Side-chain swaps in an antibody Fv directed at Hoeflea acylphosphatase

The target was acylphosphatase from Hoeflea, whose residues carry no prefix: MNSARISLTGKVFEQDFAPWIRRHSRKLGLEILRLSRDRDALIVEACGSEPMLQALALGCALGPESVLVDRFDIEIRNLQ

The starting Fv, with heavy (H:) and light (L:) chains each numbered sequentially, was: VH: EVQLQQSGPVLVKPGASVKISCKASGYSKTFPLLHWVRQSNGKSLEWIGRIFVPENEQSYKHNFKDKASLTVDKSSSTAYMELHSLTSEDSAVYYCARPEDDYWGQGTTLTVSS VL: QAVVTQESALTTSPGETVTLTCRSSTGGDVELFPGNWVQEKPDHLFTGLIAGIDERVPGVPARFSGSLIGDKAALTITGAQTEDEAIYFCALEEDELTVFGGGTKLTVL

Here is the predicted structure of the unmutated complex.
């Protein structure tokens, strides 16, 4: 099992984005640990398999039509 | 089929501590997050806290931080909530749950009487 | 700390459409939306209805739907039935914390 911290900047605080992230994470079999704001970044913390965590990050980078992601980072760590 | 089986009802005096168990079965992997909630008679649901099982990390609602201690025994797939310094205001039904998946323990009734 | 507000009580009739709402005192911050909805029937019988804003939990009747209306999470029952008389709680997340609303008592007459 892995966890990931995904950081997203841009037009990312639209009200439909968090529900979109949670819906897609459920389809990927992931668990969302926390959604939070760090200054101008939306932080998504999730756990599950590494391939699905990477898929979530790429999905978030595209996002729904209301969202525009300028930059994103993902940090994945293995959970013991 | 996933089931959360809780320990039975408890009757204690004020000032006591109790430990409520929640055993997961039917799921081959541990739940990453397990929540604890309570409902006092005639009141809303209160979220107490959660445990992130892989890292043994707890988050508590502020007013429960000194009241509850959440732990997990991964080898037995059993989570525990210890409640400290009990008063009559702590009398409630306590649940372990994953509300987002509709998995609820059957509840543990705690009665604190003088 | 965020406060989650619901109508205290609503009354409807069989066959009618009714909408319950849920909003946070801190507004529409991203941390406050999975918008889970839970039904309580007598004797502490809890059933999850909606995960997130709009995903119906498997096995939940199609008359239950979730949505976002402005800055509020909403639960709509289309064609209410007498067995839908219950208390309905919403739960919102702030950071790693979950916050329950006070519950809406739905009466079906």
């Amino acid at each position: 099992m892995n966890s990931a911290r995904i950081s997203l900047t841009g037009k990312v605080f639209e009200q439909d984005f968090a529900p979109w992230i949670r819906r897609h994470s459920r389809k990927l079999g992931l668990e969302i640990l926390r959604l939070s704001r760090d200054r101008d970044a939306l932080i998504v913390e999730a756990c599950g398999s590494e391939p699905m965590l990477q898929a979530l990050a790429l999905g978030c980078a595209l996002g729904p039509e209301s969202v525009l992601v300028d930059r994103f980072d993902i940090e994945i760590r293995n959970l013991q | 089929e996933v089931q959360l089986q809780q320990s039975g009802p408890v009757l204690v005096k004020p000032g006591a501590s109790v430990k409520i168990s929640c055993k997961a079965s039917g799921y081959s992997k541990t739940f990453p997050l397990l929540h604890w909630v309570r409902q006092s008679n005639g009141k809303s649901l209160e979220w107490i806290g959660r445990i992130f099982v892989p890292e043994n990390e707890q988050s508590y609602k502020h007013n429960f931080k000194d009241k509850a201690s959440l732990t997990v025994d991964k080898s037995s797939s059993t989570a525990y909530m210890e409640l400290h310094s009990l008063t009559s205001e702590d009398s409630a039904v306590y649940y372990c749950a994953r509300p987002e998946d509709d998995y609820w323990g059957q509840g543990t009734t705690l009665t604190v009487s003088s | 700390q965020a406060v989650v507000t619901q109508e205290s009580a609503l009354t409807t009739s069989p066959g009618e459409t009714v909408t319950l709402t849920c909003r946070s005192s801190t507004g529409g911050d991203v941390e406050l939306f999975p918008g889970n909805w839970v039904q309580e029937k007598p004797d502490h019988l809890f059933t999850g209805l909606i995960a997130g804003i709009d995903e119906r939990v498997p096995g939940v009747p199609a008359r239950f739907s979730g949505s976002l209306i402005g800055d509020k999470a909403a639960l709509t029952i289309t064609g209410a039935q007498t067995e839908d008389e219950a208390i309905y709680f919403c739960a919102l997340e702030e950071d790693e914390l979950t916050v329950f609303g006070g519950g809406t008592k739905l009466t079906v007459l």

All structures here were predicted, and every binding outcome was computed from their interfaces rather than measured.

(1) L:P34G+L:E55D was predicted to bind worse than the starting design, which remained the baseline. In CDR-L1, L:P34 had rested against R22 on a target helix, and glycine lost that contact. The shorter L:D55 in CDR-L2 kept the salt bridge to R26, so the missing proline side chain seemed the likelier cause.

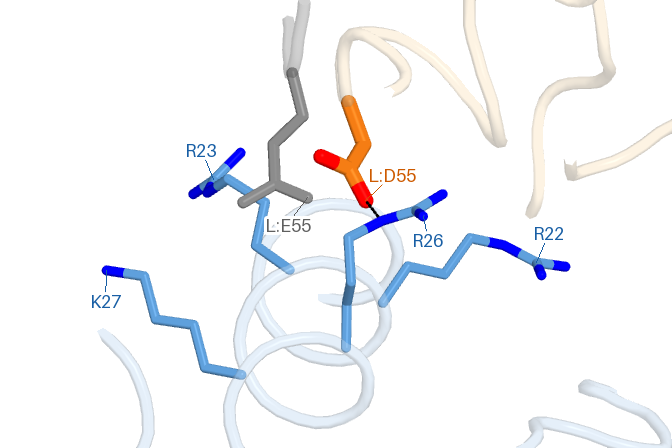
L:E55D near R22, R23, R26 and K27, with the old side chain gray, the new one orange and target residues blue. Throughout, dashed lines are the polar contacts of just the one model drawn; the text follows the consensus of the predictions, so the two can differ.

(2) With L:P34A+L:G35Y the modelled interaction got stronger, and this variant became the baseline. Unlike glycine, alanine preserved the contact with R22, and L:D29 now lay against R37. L:Y35 made no lasting contact with the target. The pair may have reshaped CDR-L1, but neither swap could be credited alone.

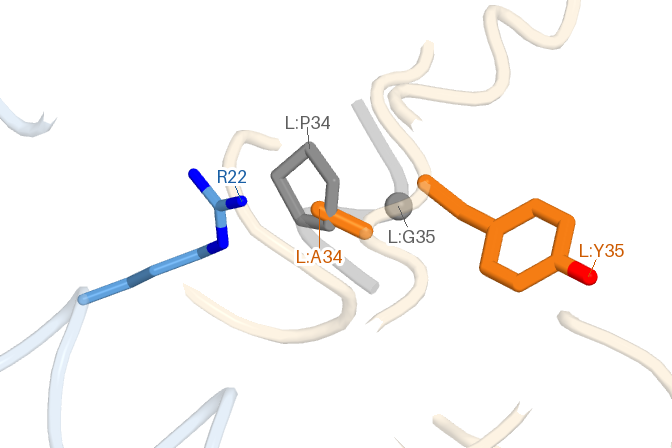
L:P34A+L:G35Y beside R22.

(3) H:L33F+L:I53G+L:P58S+L:D95Y scored far below the baseline. Glycine removed the hydrophobic contact of L:I53 with P19, while tyrosine in CDR-L3 exchanged the salt bridge of L:D95 to R34 for contact with S36. L:L68 also left Q15. H:F33 kept the leucine's partners, E31 and L33, and L:S58 made no stable contact, pointing tentatively to the light-chain losses.

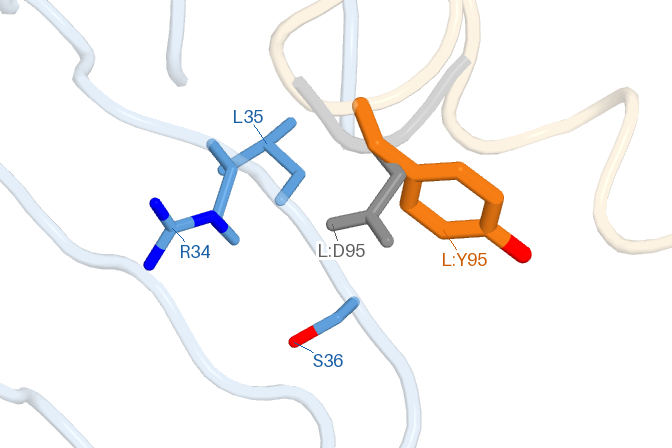
L:D95Y with R34, L35 and S36.

(4) Computed binding went down with H:D101Y+L:G52E. Tyrosine in CDR-H3 abolished the salt bridge from H:D101 to R26, and H:R98 lost its own to E31. L:E52 formed a new one with R22, which apparently did not compensate.

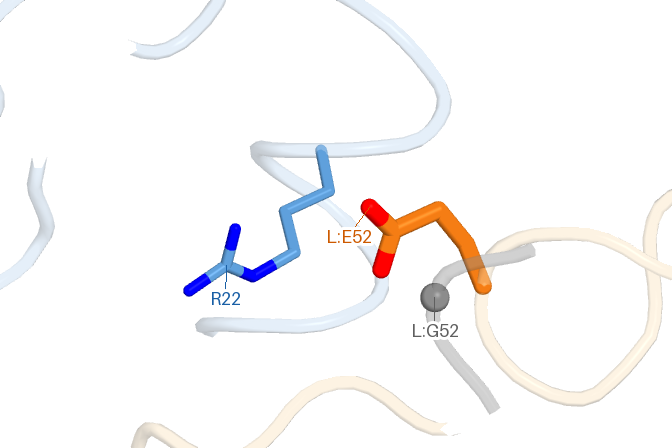
L:G52E next to R22.

(5) H:D101S+L:L32R was a much poorer predicted binder. Serine also gave up the R26 salt bridge. L:L32 had nestled among L35, S36, R37 and L42, whereas arginine found no stable partner, plausibly because a positive charge suited neither the leucines nor R37. The pose shifted, and H:E55 parted from R77.

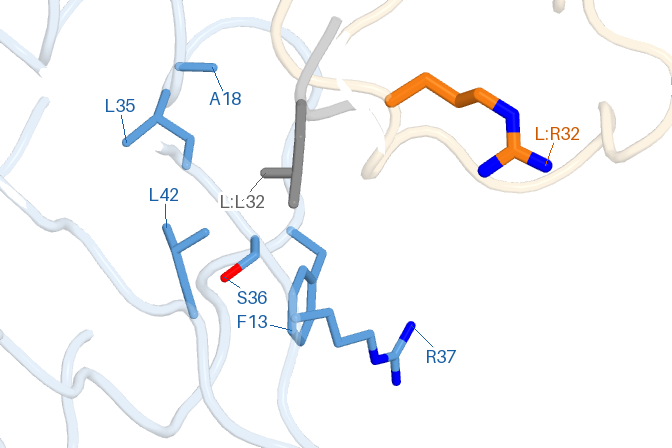
L:L32R with F13, A18, L35, S36, R37 and L42.

(6) L:D29N+L:V57T left computed binding about level, and the baseline was kept. Neutral asparagine lost the salt bridge to R37 and only grazed it, suggesting that this ion pair contributed little. Neither residue at L:57 engaged the target.

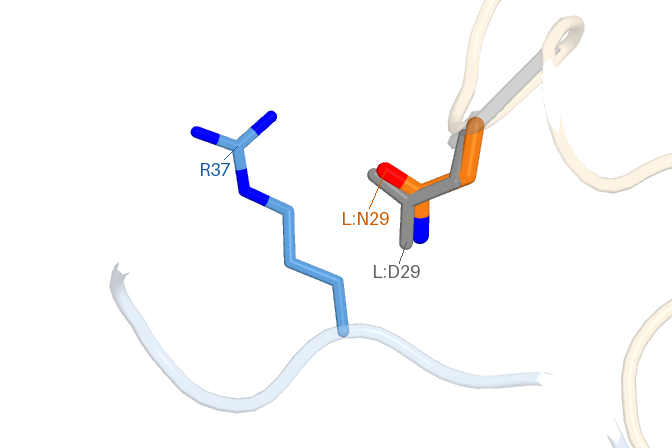
L:D29N beside R37.

(7) H:P54L+H:E100Y scored alongside the baseline and was not adopted. Leucine in CDR-H2 retained the contact with L79 and reached M1. Tyrosine removed a negative charge near E31, but the backbone hydrogen bond from H:100 to R26 went too. Gains and losses may have cancelled.

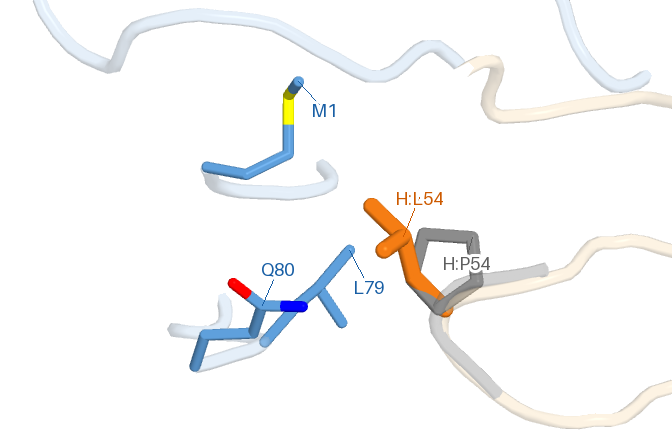
L79, M1 and Q80 around H:P54L.

(8) H:F31H+L:E31V+L:E55D+L:E96V was a better predicted binder and became the new baseline. Where L:E31 had only skimmed the target, valine made a hydrophobic contact with F13. L:V96 lay against R34 instead of forming a salt bridge, and L:D55 kept the glutamate's contacts with R23 and R26. H:H31 brushed E31, and framework residue L:A51 now met R26. Added nonpolar contact might explain the gain, although no swap was isolated.

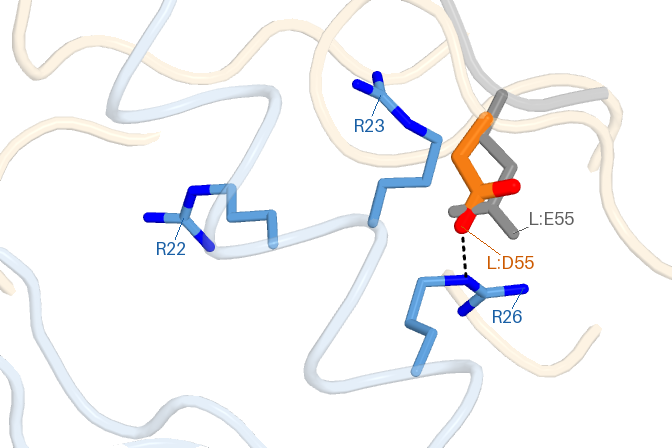
L:E55D with R22, R23 and R26.

(9) The modelled interaction hardly changed with H:P99G+L:T98S, so neither swap was retained. The original CDR3 residues had no lasting target contact, and their replacements added only a glancing one between H:G99 and E31.

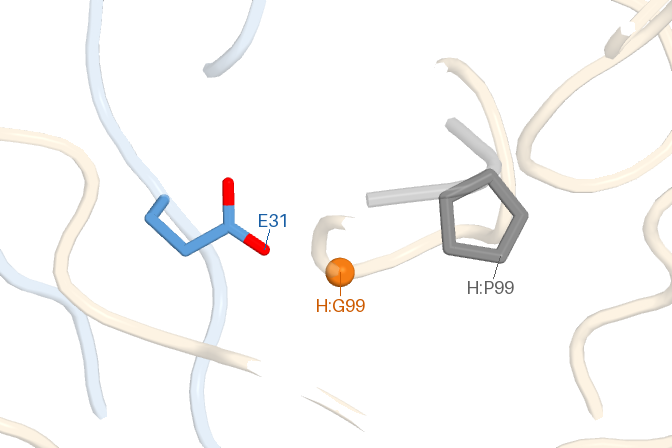
H:P99G near E31, with the old binder laid onto the new pose.

(10) L:G52K+L:I53M was predicted to bind worse. Lysine put a positive charge against R22, methionine failed to keep the isoleucine's contact with P19, and L:A51 lost R26. Repulsion may have contributed, but glutamate at L:52 had also accompanied a decline, so this position might simply have had little room for a long side chain.

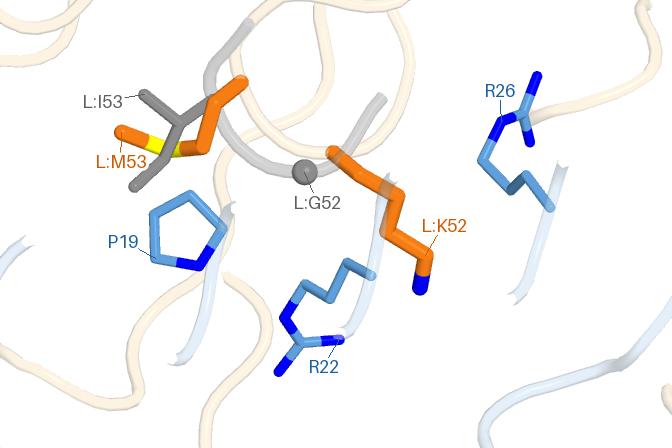
L:G52K+L:I53M with P19, R22 and R26.

(11) L:A34T+L:A51L was predicted to bind about as well as the baseline, which stayed. Threonine kept the contact with R22 and added a hydrogen bond, while leucine met R26 as alanine had. Both positions seemed to accept more bulk without profiting from it.

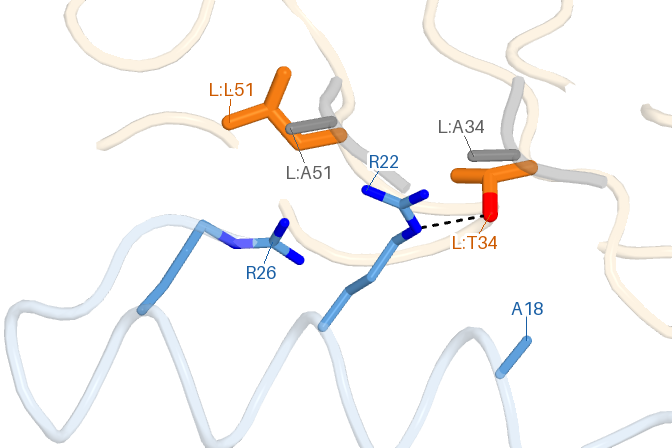
L:A34T+L:A51L with A18, R22 and R26.

(12) Computed binding fell sharply with H:P54K+H:E100W+L:L32G+L:P58E. The complex could not be placed reliably, so its contacts offered no explanation. In the baseline, H:P54 had touched L79 and L:L32 had sat against F13, S36 and L42. Removing that leucine was a plausible cause, though only one of several.

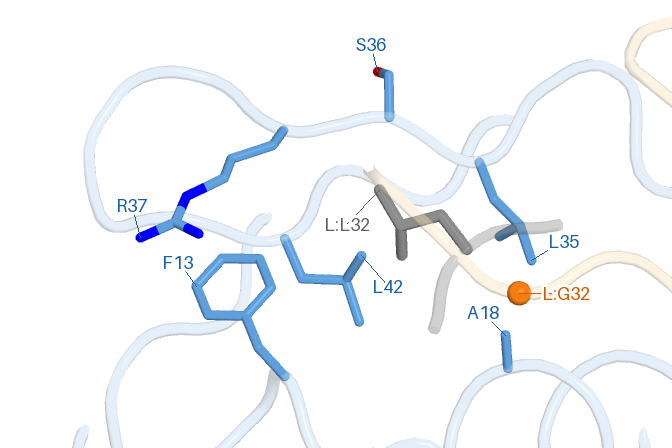
L:L32G with F13, A18, L35, S36, R37 and L42.

(13) H:K29F+L:E94Y made no appreciable difference to predicted binding and was set aside. These CDR-H1 and CDR-L3 positions had no persistent target contact before or after, so the aromatic rings apparently had nothing to engage.

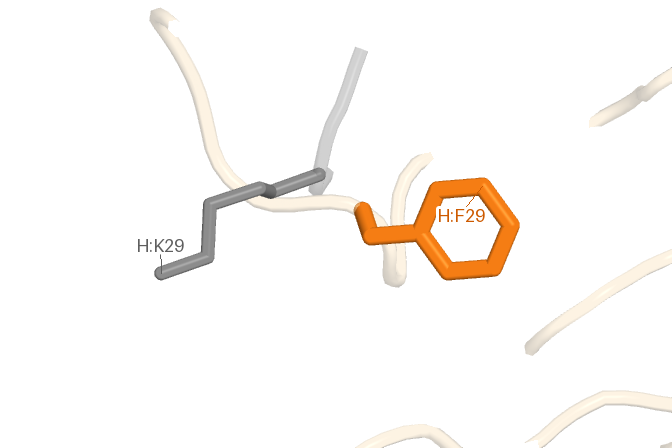
H:K29F, with no target residue close enough to be drawn.

(14) The modelled interaction became much weaker with H:R50S+L:L32I+L:A51T+L:D54N. Serine lost the hydrogen bond from H:R50 to the backbone of strand residue L33. Isoleucine touched L35 and S36 but no longer F13 or L42, hinting that shape mattered as well as hydrophobicity. L:N54 reduced the salt bridge with R23 to a hydrogen bond, and L:I53 left P19. A new hydrogen bond from L:T51 to R26 evidently did not offset these losses.

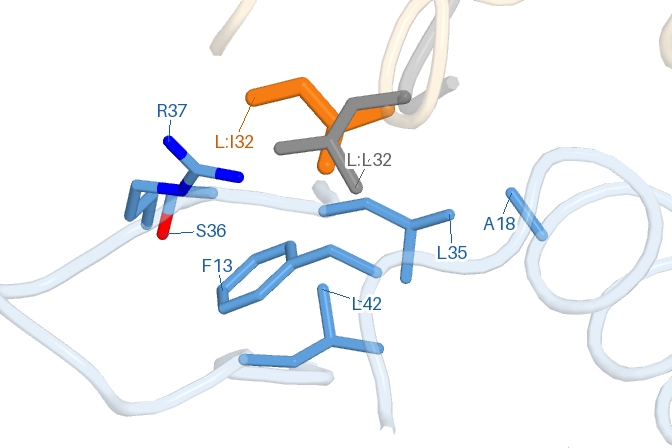
L:L32I with F13, A18, L35, S36, R37 and L42.

(15) H:T30S+H:P32G+H:R50F+L:D55E scored below the baseline. Phenylalanine could not supply the hydrogen bond of H:R50 to L33, and glycine surrendered most of the contact H:P32 had made with E31 and C47. H:S30 lost only a faint touch on M1, and L:E55 matched the aspartate's contacts, leaving H:50 and H:32 as the likelier causes.

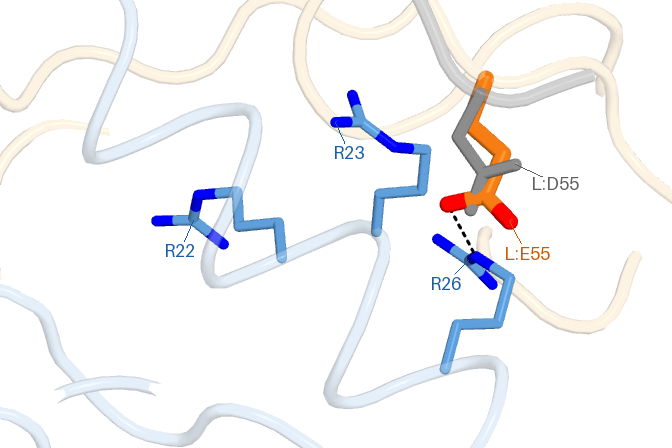
L:D55E with R22, R23 and R26.

(16) L:L32G+L:E93Y was predicted to bind far worse. Glycine made a backbone hydrogen bond to R22 but vacated the patch at F13, S36 and L42. Tyrosine removed the salt bridge from L:E93 to R22, and L:D29 lost its bridge to R37. L:V31 picked up S36 and R37, but was seemingly no substitute for the leucine.

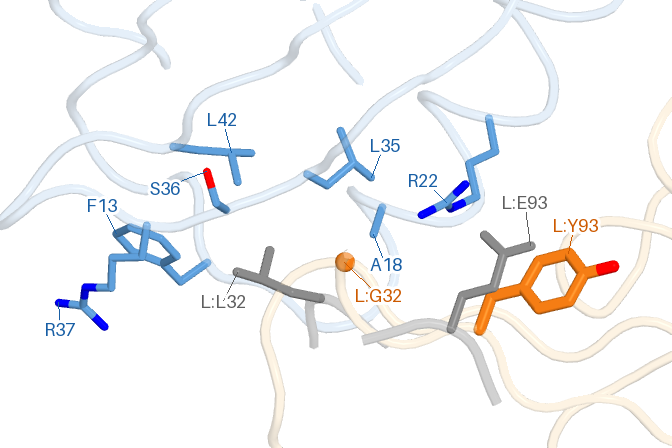
L:L32G+L:E93Y with F13, A18, R22, L35, S36, R37 and L42.

(17) With H:P32R+H:L33V, computed binding held roughly steady and the baseline stood. Arginine kept the proline's contacts with E31 and C47, reached M1 and hydrogen-bonded to the backbone of G29. The shorter valine still touched E31 but lost target L33, perhaps cancelling that gain.

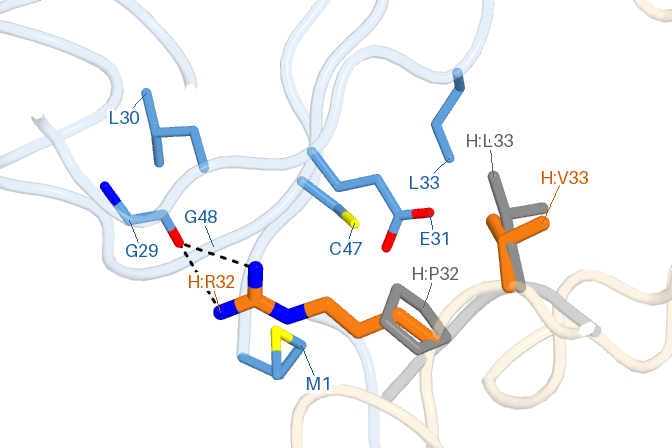
H:P32R+H:L33V with M1, G29, L30, E31, L33, C47 and G48.

(18) H:E100Q+L:D95Y scored about the same as the baseline and was not carried forward. Glutamine removed the like charge near E31. Tyrosine lost the salt bridge to R34 but lay against R34 and S36, while H:E57 took over the ion pairing. L:D95Y was therefore tolerable in this setting and might not have driven the fall in variant 3.

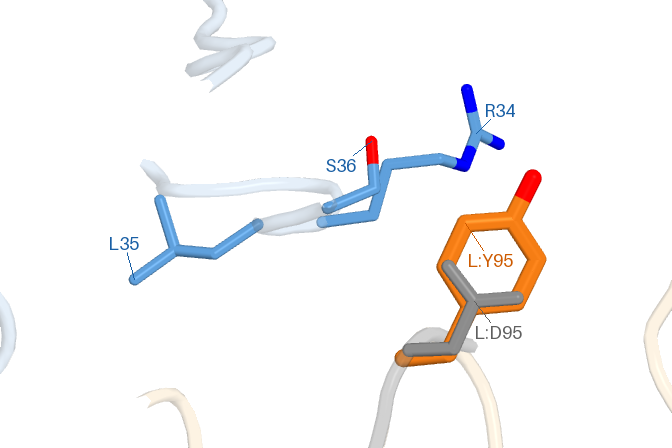
L:D95Y beside R34, L35 and S36.

The best design was variant 8, which carried H:F31H+L:E31V+L:P34A+L:G35Y+L:E55D+L:E96V. It had a confidently modelled interface and was predicted to bind better than the start.

Its sequence was: VH: EVQLQQSGPVLVKPGASVKISCKASGYSKTHPLLHWVRQSNGKSLEWIGRIFVPENEQSYKHNFKDKASLTVDKSSSTAYMELHSLTSEDSAVYYCARPEDDYWGQGTTLTVSS VL: QAVVTQESALTTSPGETVTLTCRSSTGGDVVLFAYNWVQEKPDHLFTGLIAGIDDRVPGVPARFSGSLIGDKAALTITGAQTEDEAIYFCALEEDVLTVFGGGTKLTVL

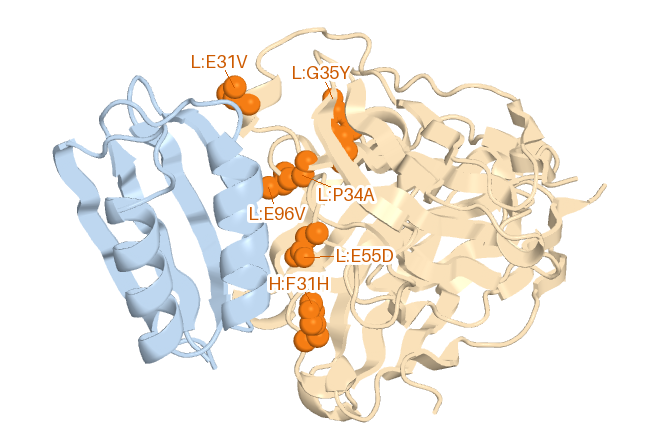
The whole final complex, with the target pale blue, the binder pale orange and side chains that differ from the start as orange spheres.

Overall, the predictions favored well-fitted hydrophobic side chains in the light chain, most clearly leucine at L:32 against F13, S36 and L42. Every variant replacing it fared far worse, although each carried other swaps. Isoleucine at L:53 against P19 also appeared useful, and valines at L:31 and L:96 accompanied an improvement. Along the arginine-rich helix, the models favored acidic partners: L:E93 for R22, L:D54 for R23, and either acid at L:55 for R26. Alanine or threonine at L:34 served to cover R22. In the heavy chain, they favored arginine at H:50 for the L33 backbone, proline or arginine at H:32 against E31 and C47, and retention of H:D101, though its R26 salt bridge was not evident in the final model. H:F52 and H:E55 held the region around L79 and R77 but were never varied.

The predictions argued against glycine at L:32, L:34, L:53 and H:32, and against long charged side chains at L:52. Salt bridges from L:D29 and L:D95 appeared dispensable, and aromatic residues placed out of the target's reach at H:29 and L:94 offered no predicted benefit.